Mutating a minibinder against a Streptomyces peptidase inhibitor

The starting design is a 64-residue minibinder that lays its fourth strand along a peptidase inhibitor from Streptomyces. All structures and changes in binding described here are predictions, not measurements.

Target: MSVFSGVRTKAGVVSGAVLLAGLGIGATSGTAAAASGDCPKGWFCVWAGENYTGRMQKVQYDNADLSSHTVFANGFRSAFNNGNSCDVQVYGGKNYTKSLGTLKRGQKGSSDEVTIKVLSNKWVNCR

Starting binder: MAKARAYIENEPDESAIVDVLNSDPDAPYLTVRWFDGAPSFAFFERDGTATVEYDGETYRFERL

Predicted structure:
């Protein structure tokens, strides 16, 4: 099966995972699938912790100065572009300076190694 | 141009070579040319690889 022709979806749609909190053996909670689901559709979200854990912040519009958004500015380990139609361009400096790249619409990511600081964001490549 | 091996997590035998677009090799992220040609921001892990989760799949990038 080619990776380019059949993008696999994860088995067990998140709905079942959400209900496991009440049925969890050994009191495990917060399945990883549910944590990224906290990001509302239409928003770009970042988390201080890895795997969509810890404090979350979110933005809906372009921001030239995220210094007051402490999870963006002080560093995040995971992010999710749950935007409706656009990629999100992220920047290490204010006013769209120090481009880092884009997160594609629907893209998630998590780091167990580094934190990433973002001081501005812009919606790009909208459809 | 720097290159990376891209594969879906747990399917390393089905890999492709993609461009690495970072100008700073010490950046705390990896920027790769995604399959549509656009630059994508990938997250480093402790093992030195980087990941993008897209459409339910984890894509892993191993700098060559």

On that strand, binder Phe41 pairs its backbone with target Thr102, and Phe41 and Phe43 both rest against target Leu103 and Ile116. The fifth strand adds backbone pairing between binder Glu53 and target Lys108. In the loops flanking the fourth strand, binder Asp36 forms a salt bridge with target Lys104, and binder Arg46 hydrogen-bonds to target Asp112. Each variant is made from, and compared with, the best design so far, called the incumbent.

1. Pro28Asp replaces a binder loop proline that leans on target Val114. The predicted call is reduced binding. The variant cannot be placed reliably on the target, so its contacts are unknown. A charged side chain may suit the nonpolar valine poorly, or the loop may need proline's rigidity.

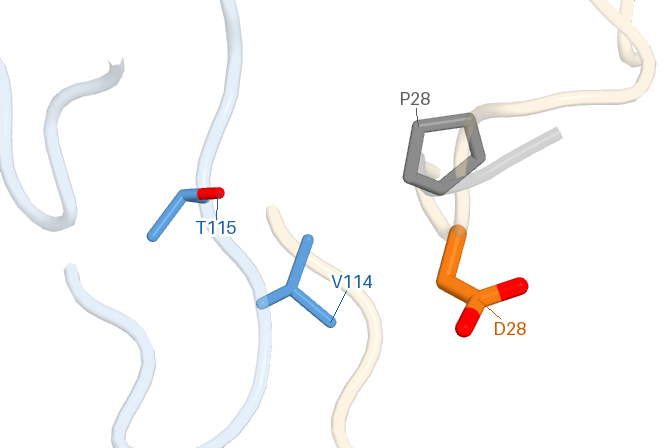
Pro28Asp beside target Val114 and Thr115, with the old side chain gray, the new one orange and target residues blue. The close-ups each come from a single predicted structure, whose polar contacts are dashed; the text counts only contacts that most of the models share.

2. Phe43Tyr adds a hydroxyl to the fourth-strand ring that touches target Phe76, Leu103, Ile116 and the stretch from Gly109 to Ser111. Per the model, it probably lowers affinity. No dependable bound structure emerges, but a plausible reading is that this partly nonpolar site has no room or no partner for the hydroxyl.

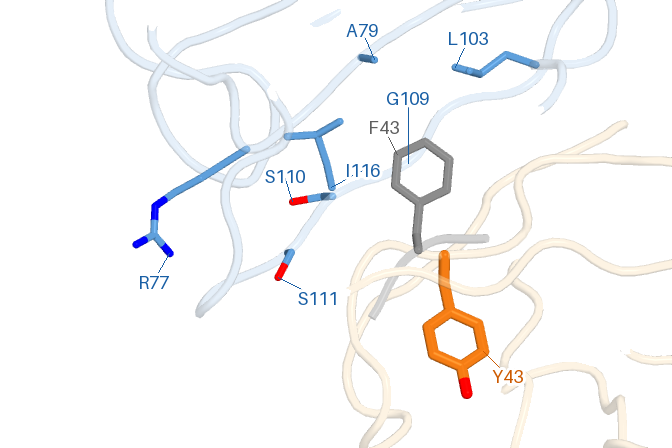
Phe43Tyr among target residues including Ala79, Leu103, Ser110 and Ile116.

3. Arg46Asp reverses the charge of the binder loop residue that lies against target Asp112 and hydrogen-bonds to it. The binder is now expected to bind less readily, so the starting design remains the incumbent. Its placement is uncertain, though repulsion between the two aspartates is a reasonable suspect.

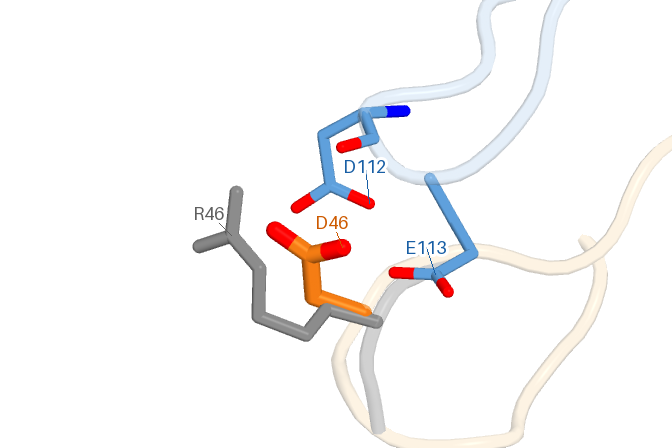
Arg46Asp laid onto the earlier design's pose, with target Asp112 and Glu113.

4. Ser40Val changes a fourth-strand serine that only grazes target Thr102 and Gln107. Relative to the incumbent, it makes a far better predicted binder, and it is carried forward. Val40 settles against target Lys104, while binder Phe43 trades its contact with target Ile116 for one with Ala79. Valine probably helps by covering the hydrocarbon part of the lysine, and its branched side chain also favors strand geometry.

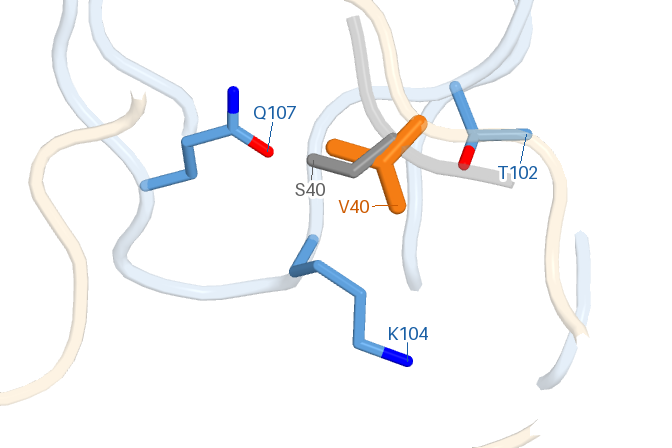
Ser40Val with target Thr102, Lys104 and Gln107.

5. Asp13Met alters a binder loop residue that has no lasting contact with the target. Computed binding resembles that of the incumbent, and the mutation is not kept. Methionine finds no partner either, which probably explains why removing the charge matters so little.

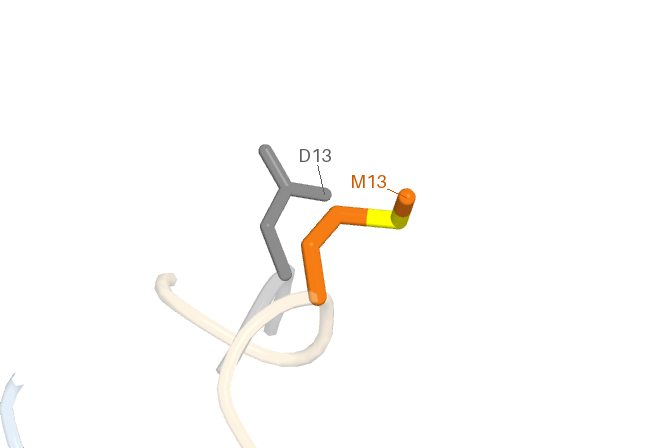
Asp13Met, with the old binder laid onto the new pose and no target residue near enough to draw.

6. Ala38Ser puts a hydroxyl on a fourth-strand residue that just brushes target Lys104. The prediction is essentially no effect on binding, so Ala38 stays. Ser38 does hydrogen-bond to Lys104, and binder Tyr29 picks up target Ile116. The new bond may only repay the cost of taking both polar groups away from water.

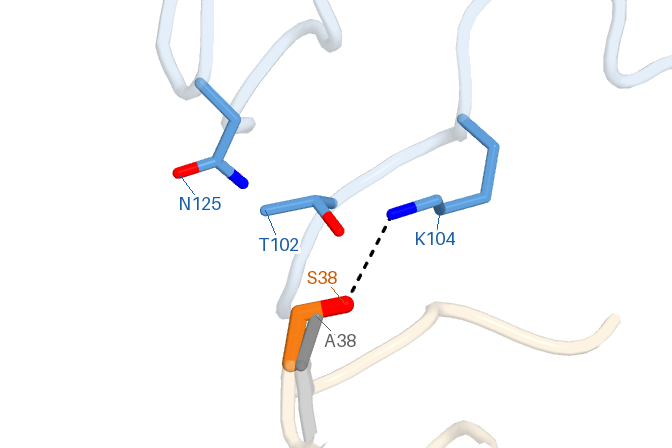
Ala38Ser with target Thr102, Lys104 and Asn125, the old binder laid onto the new pose.

7. Asp36Glu lengthens, by one methylene, the binder loop side chain that forms a salt bridge with target Lys104. According to the model, it probably lowers affinity sharply. Glu36 holds no steady contact, and new packing of binder Phe41 on target Val90 and binder Phe43 on target Ile116 does not compensate. Since the charge is unchanged, the bridge seems to depend on aspartate's exact reach.

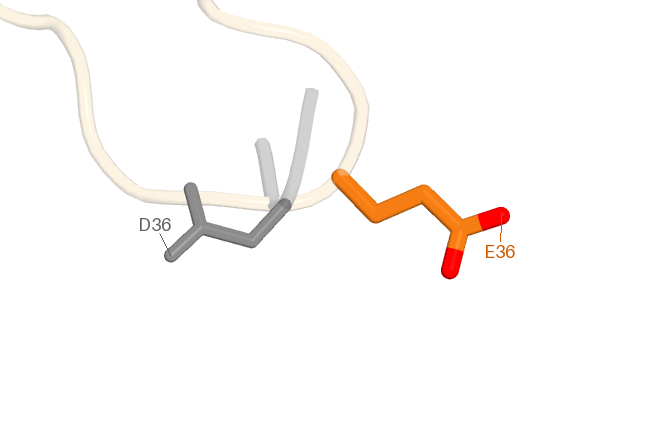
Asp36Glu, with the old binder laid onto the new pose and no target residue close enough to show.

8. Asp13Leu puts a branched, nonpolar side chain in place of the binder loop aspartate that stays clear of the target. The binder is predicted to bind as before, and the incumbent stands. Like methionine, leucine makes no persistent contact, suggesting that this position contributes little to the interface.

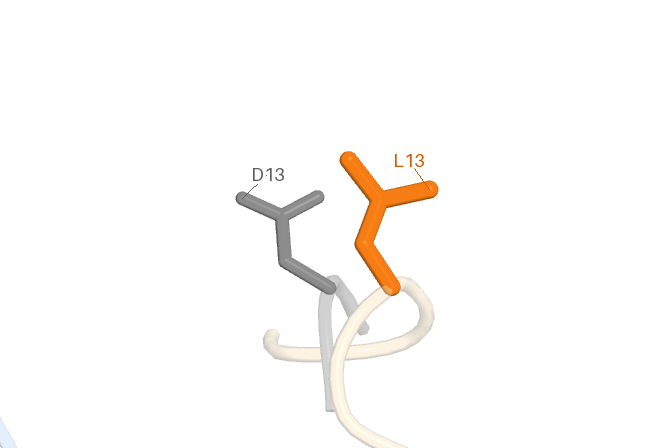
Asp13Leu, with the old binder overlaid on the new pose and no target residue within drawing range.

9. Glu45Gln neutralizes a fourth-strand residue in light contact with target Ser110, Asp112 and Glu113. Against the incumbent, the modelled result is a better binder, and the mutation joins Ser40Val. Gln45 hydrogen-bonds to the backbone of target Ser110. The amide can donate a hydrogen bond where the carboxylate cannot, and it probably also relieves repulsion from the two acidic target residues.

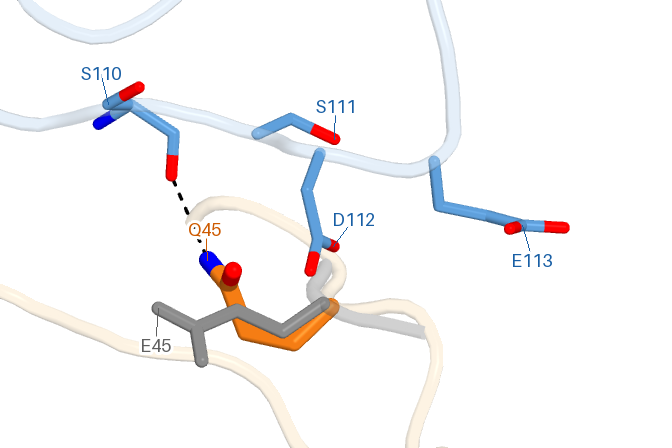
Glu45Gln alongside target Ser110, Ser111, Asp112 and Glu113.

10. Phe44Arg replaces a fourth-strand aromatic residue whose contact is a backbone hydrogen bond to target Ser111. Predicted binding surpasses that of the incumbent, so this variant takes over. Arg44 keeps the backbone bond, lies against target Glu113 and forms a salt bridge with it. Binder Arg46 gives up its own bridge to Glu113, and among other shifts, binder Phe41 gains packing on target Val90 and Thr102 while binder Phe43 regains target Ile116. The likely benefit is a long, positive side chain well placed for this acidic loop.

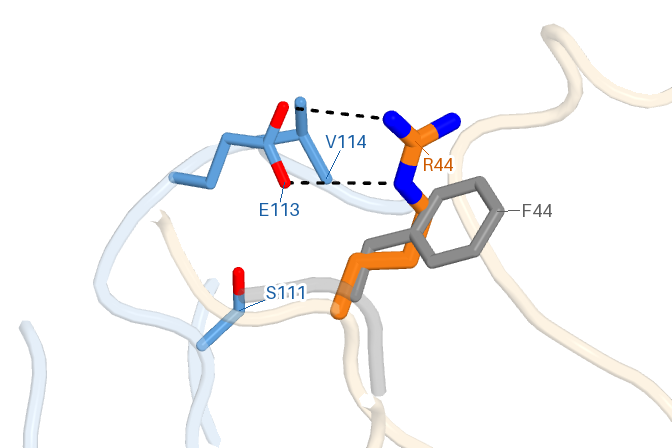
Phe44Arg with target Ser111, Glu113 and Val114.

11. Ile8Pro changes a residue in the binder's first strand that has no regular contact with the target. The computed verdict is weaker binding. Pro8 makes no steady contact either, although binder Phe41 and Tyr54 shift theirs. The contacts offer no clear explanation, but proline lacks a backbone amide hydrogen and may disturb the sheet that supports the interface.

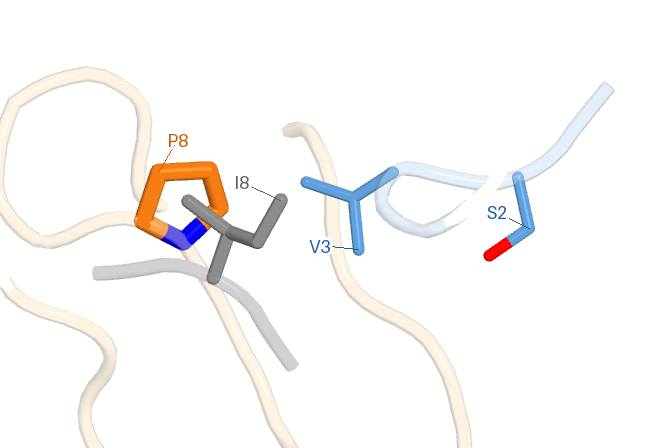
Ile8Pro with target Ser2 and Val3.

12. Pro28Leu swaps the binder loop proline on target Val114 for a larger nonpolar residue. The model says affinity probably falls. Leu28 still touches Val114, while the packing of binder Phe41 and Phe43 rearranges. With both aspartate and leucine faring worse, proline's hold on the loop's shape looks more important than nonpolar contact alone.

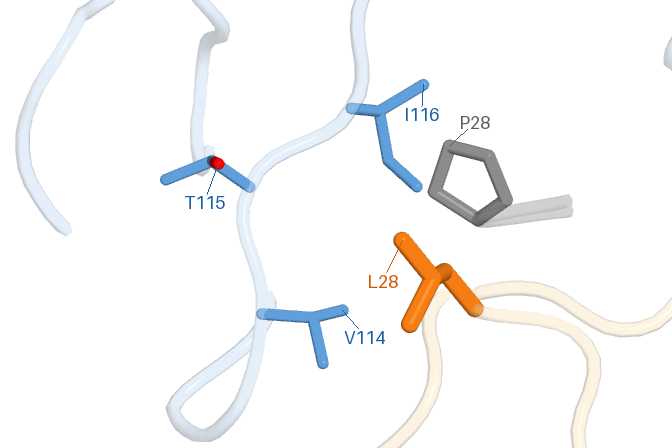
Pro28Leu next to target Val114, Thr115 and Ile116.

13. Asp36Tyr puts an aromatic ring where the binder's aspartate both touches target Lys104 and pairs with its charge. The binder is now predicted to bind far less readily. Tyr36 has no stable target contact. Glutamate and tyrosine both lose the salt bridge, which points to a need for a short, acidic side chain here.

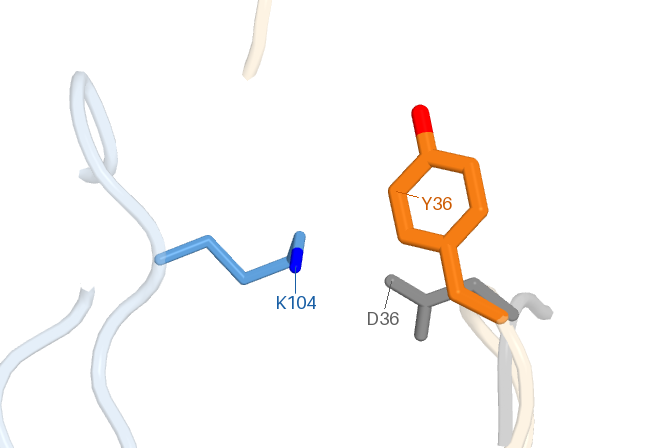
Asp36Tyr with target Lys104.

14. Arg46Asp comes up again, now in a binder carrying Ser40Val/Phe44Arg/Glu45Gln, where Arg46 still rests on target Asp112 and hydrogen-bonds to its backbone. Compared with the incumbent, this is a far poorer predicted binder. Asp46 retains the packing and the bond made by its own backbone, but loses the side-chain hydrogen bond and sets a negative charge beside Asp112. Repulsion probably compounds the lost bond.

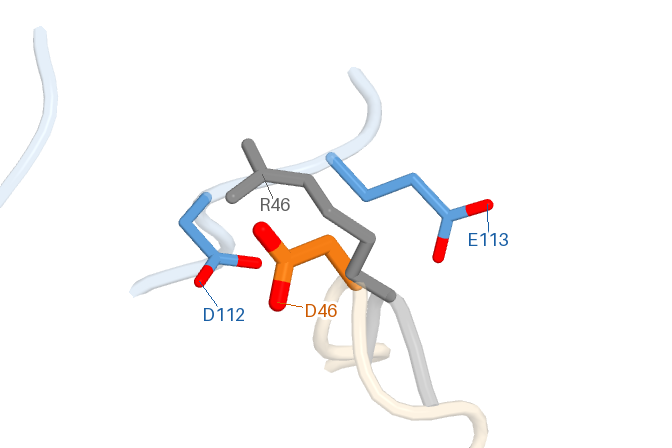
Arg46Asp beside target Asp112 and Glu113.

15. Phe41Leu shrinks the fourth-strand side chain that touches target Val90, Leu100, Thr102, Leu103 and Ile116. Modelled binding is about level with the incumbent's, and Phe41 is retained. Leu41 keeps the packing on Leu100 and Leu103 and the backbone pairing with Thr102, and adds a backbone hydrogen bond to target Gln107. Binder Tyr29 now reaches target Ile116, and binder Phe43 reaches target Phe76, so neighbors may make up for the missing ring.

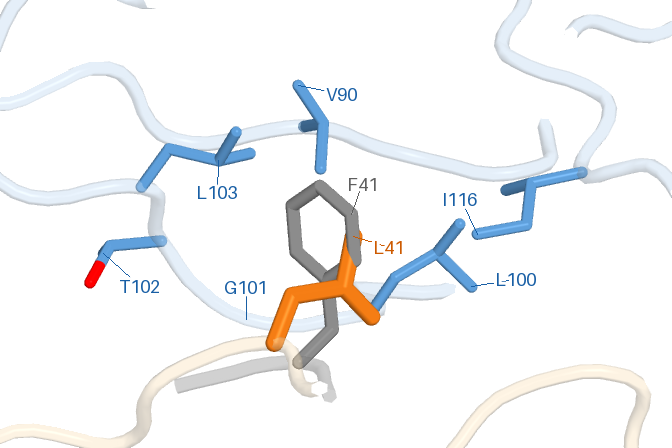
Phe41Leu among target Val90, Leu100, Gly101, Thr102, Leu103 and Ile116.

16. Arg46Asn trades the binder arginine on target Asp112 for a short, neutral amide. The predicted effect is reduced binding. Asn46 still hydrogen-bonds to Asp112 and touches both it and target Glu113, but the side-chain bond to the target backbone is gone, and binder Arg44 loses its packing on Glu113. Asparagine costs less than aspartate does in the same incumbent, consistent with a preference for positive over neutral over negative.

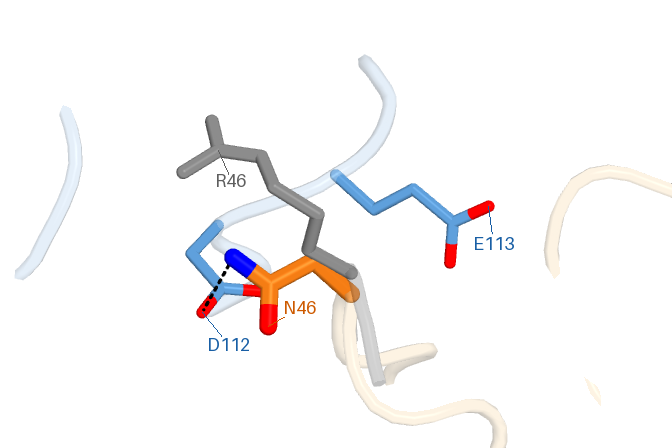
Arg46Asn with target Asp112 and Glu113.

17. Val40Pro replaces the fourth-strand valine lying against target Lys104 and Gln107. Per the model, affinity probably drops steeply, and the incumbent stays. There is no trustworthy pose from which to read contacts. Proline probably distorts the strand right beside binder Phe41 and its backbone pairing with target Thr102, which would fit valine faring better here than either serine or proline.

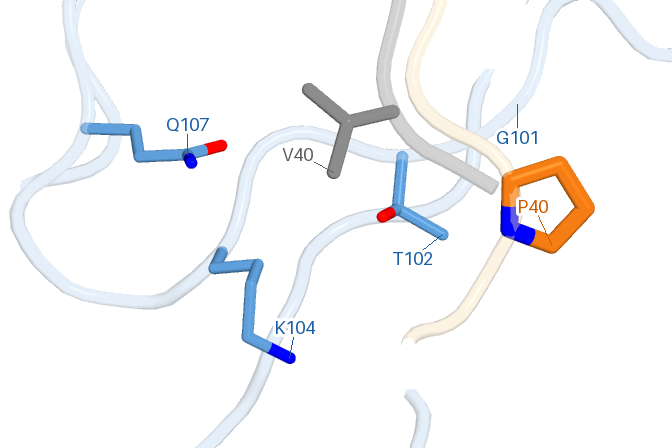
Val40Pro laid onto the earlier design's pose, with target Gly101, Thr102, Lys104 and Gln107.

The best design overall is variant 10, carrying Ser40Val/Phe44Arg/Glu45Gln. It is predicted to bind far better than the start, and its interface is modelled with confidence.

Final binder: MAKARAYIENEPDESAIVDVLNSDPDAPYLTVRWFDGAPVFAFRQRDGTATVEYDGETYRFERL

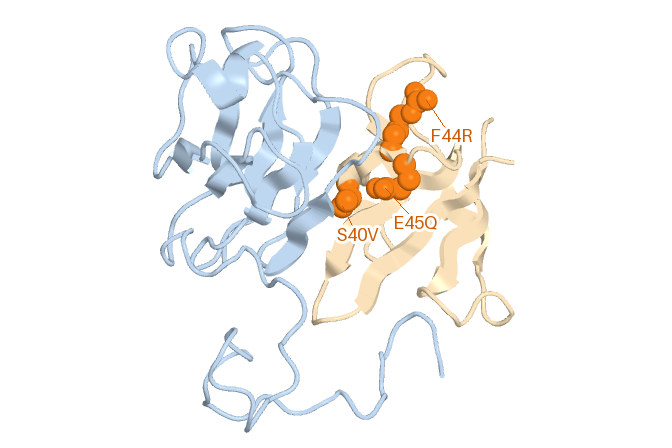
The whole final complex, with the target pale blue, the binder pale orange and side chains that differ from the start as orange spheres.

For this target, the predictions favor a regular binder strand that pairs with target Thr102 and presents nonpolar side chains. Binder position 40 does best with valine, against target Lys104 and Gln107. Position 41 accepts phenylalanine or leucine over target Leu100 and Leu103, while position 43 prefers phenylalanine to tyrosine. At the strand's ends, the predictions favor complementary charge: the short binder Asp36 for target Lys104, and binder Arg44, neutral Gln45 and Arg46 along target Ser110 to Glu113, a stretch that ends in two acidic residues.

They argue against acidic residues at binder positions 45 and 46, proline at strand positions 8 and 40, and replacing Pro28 or Asp36, even with glutamate in the latter case. Nonpolar residues at binder position 13 and a serine at 38 bring no predicted gain.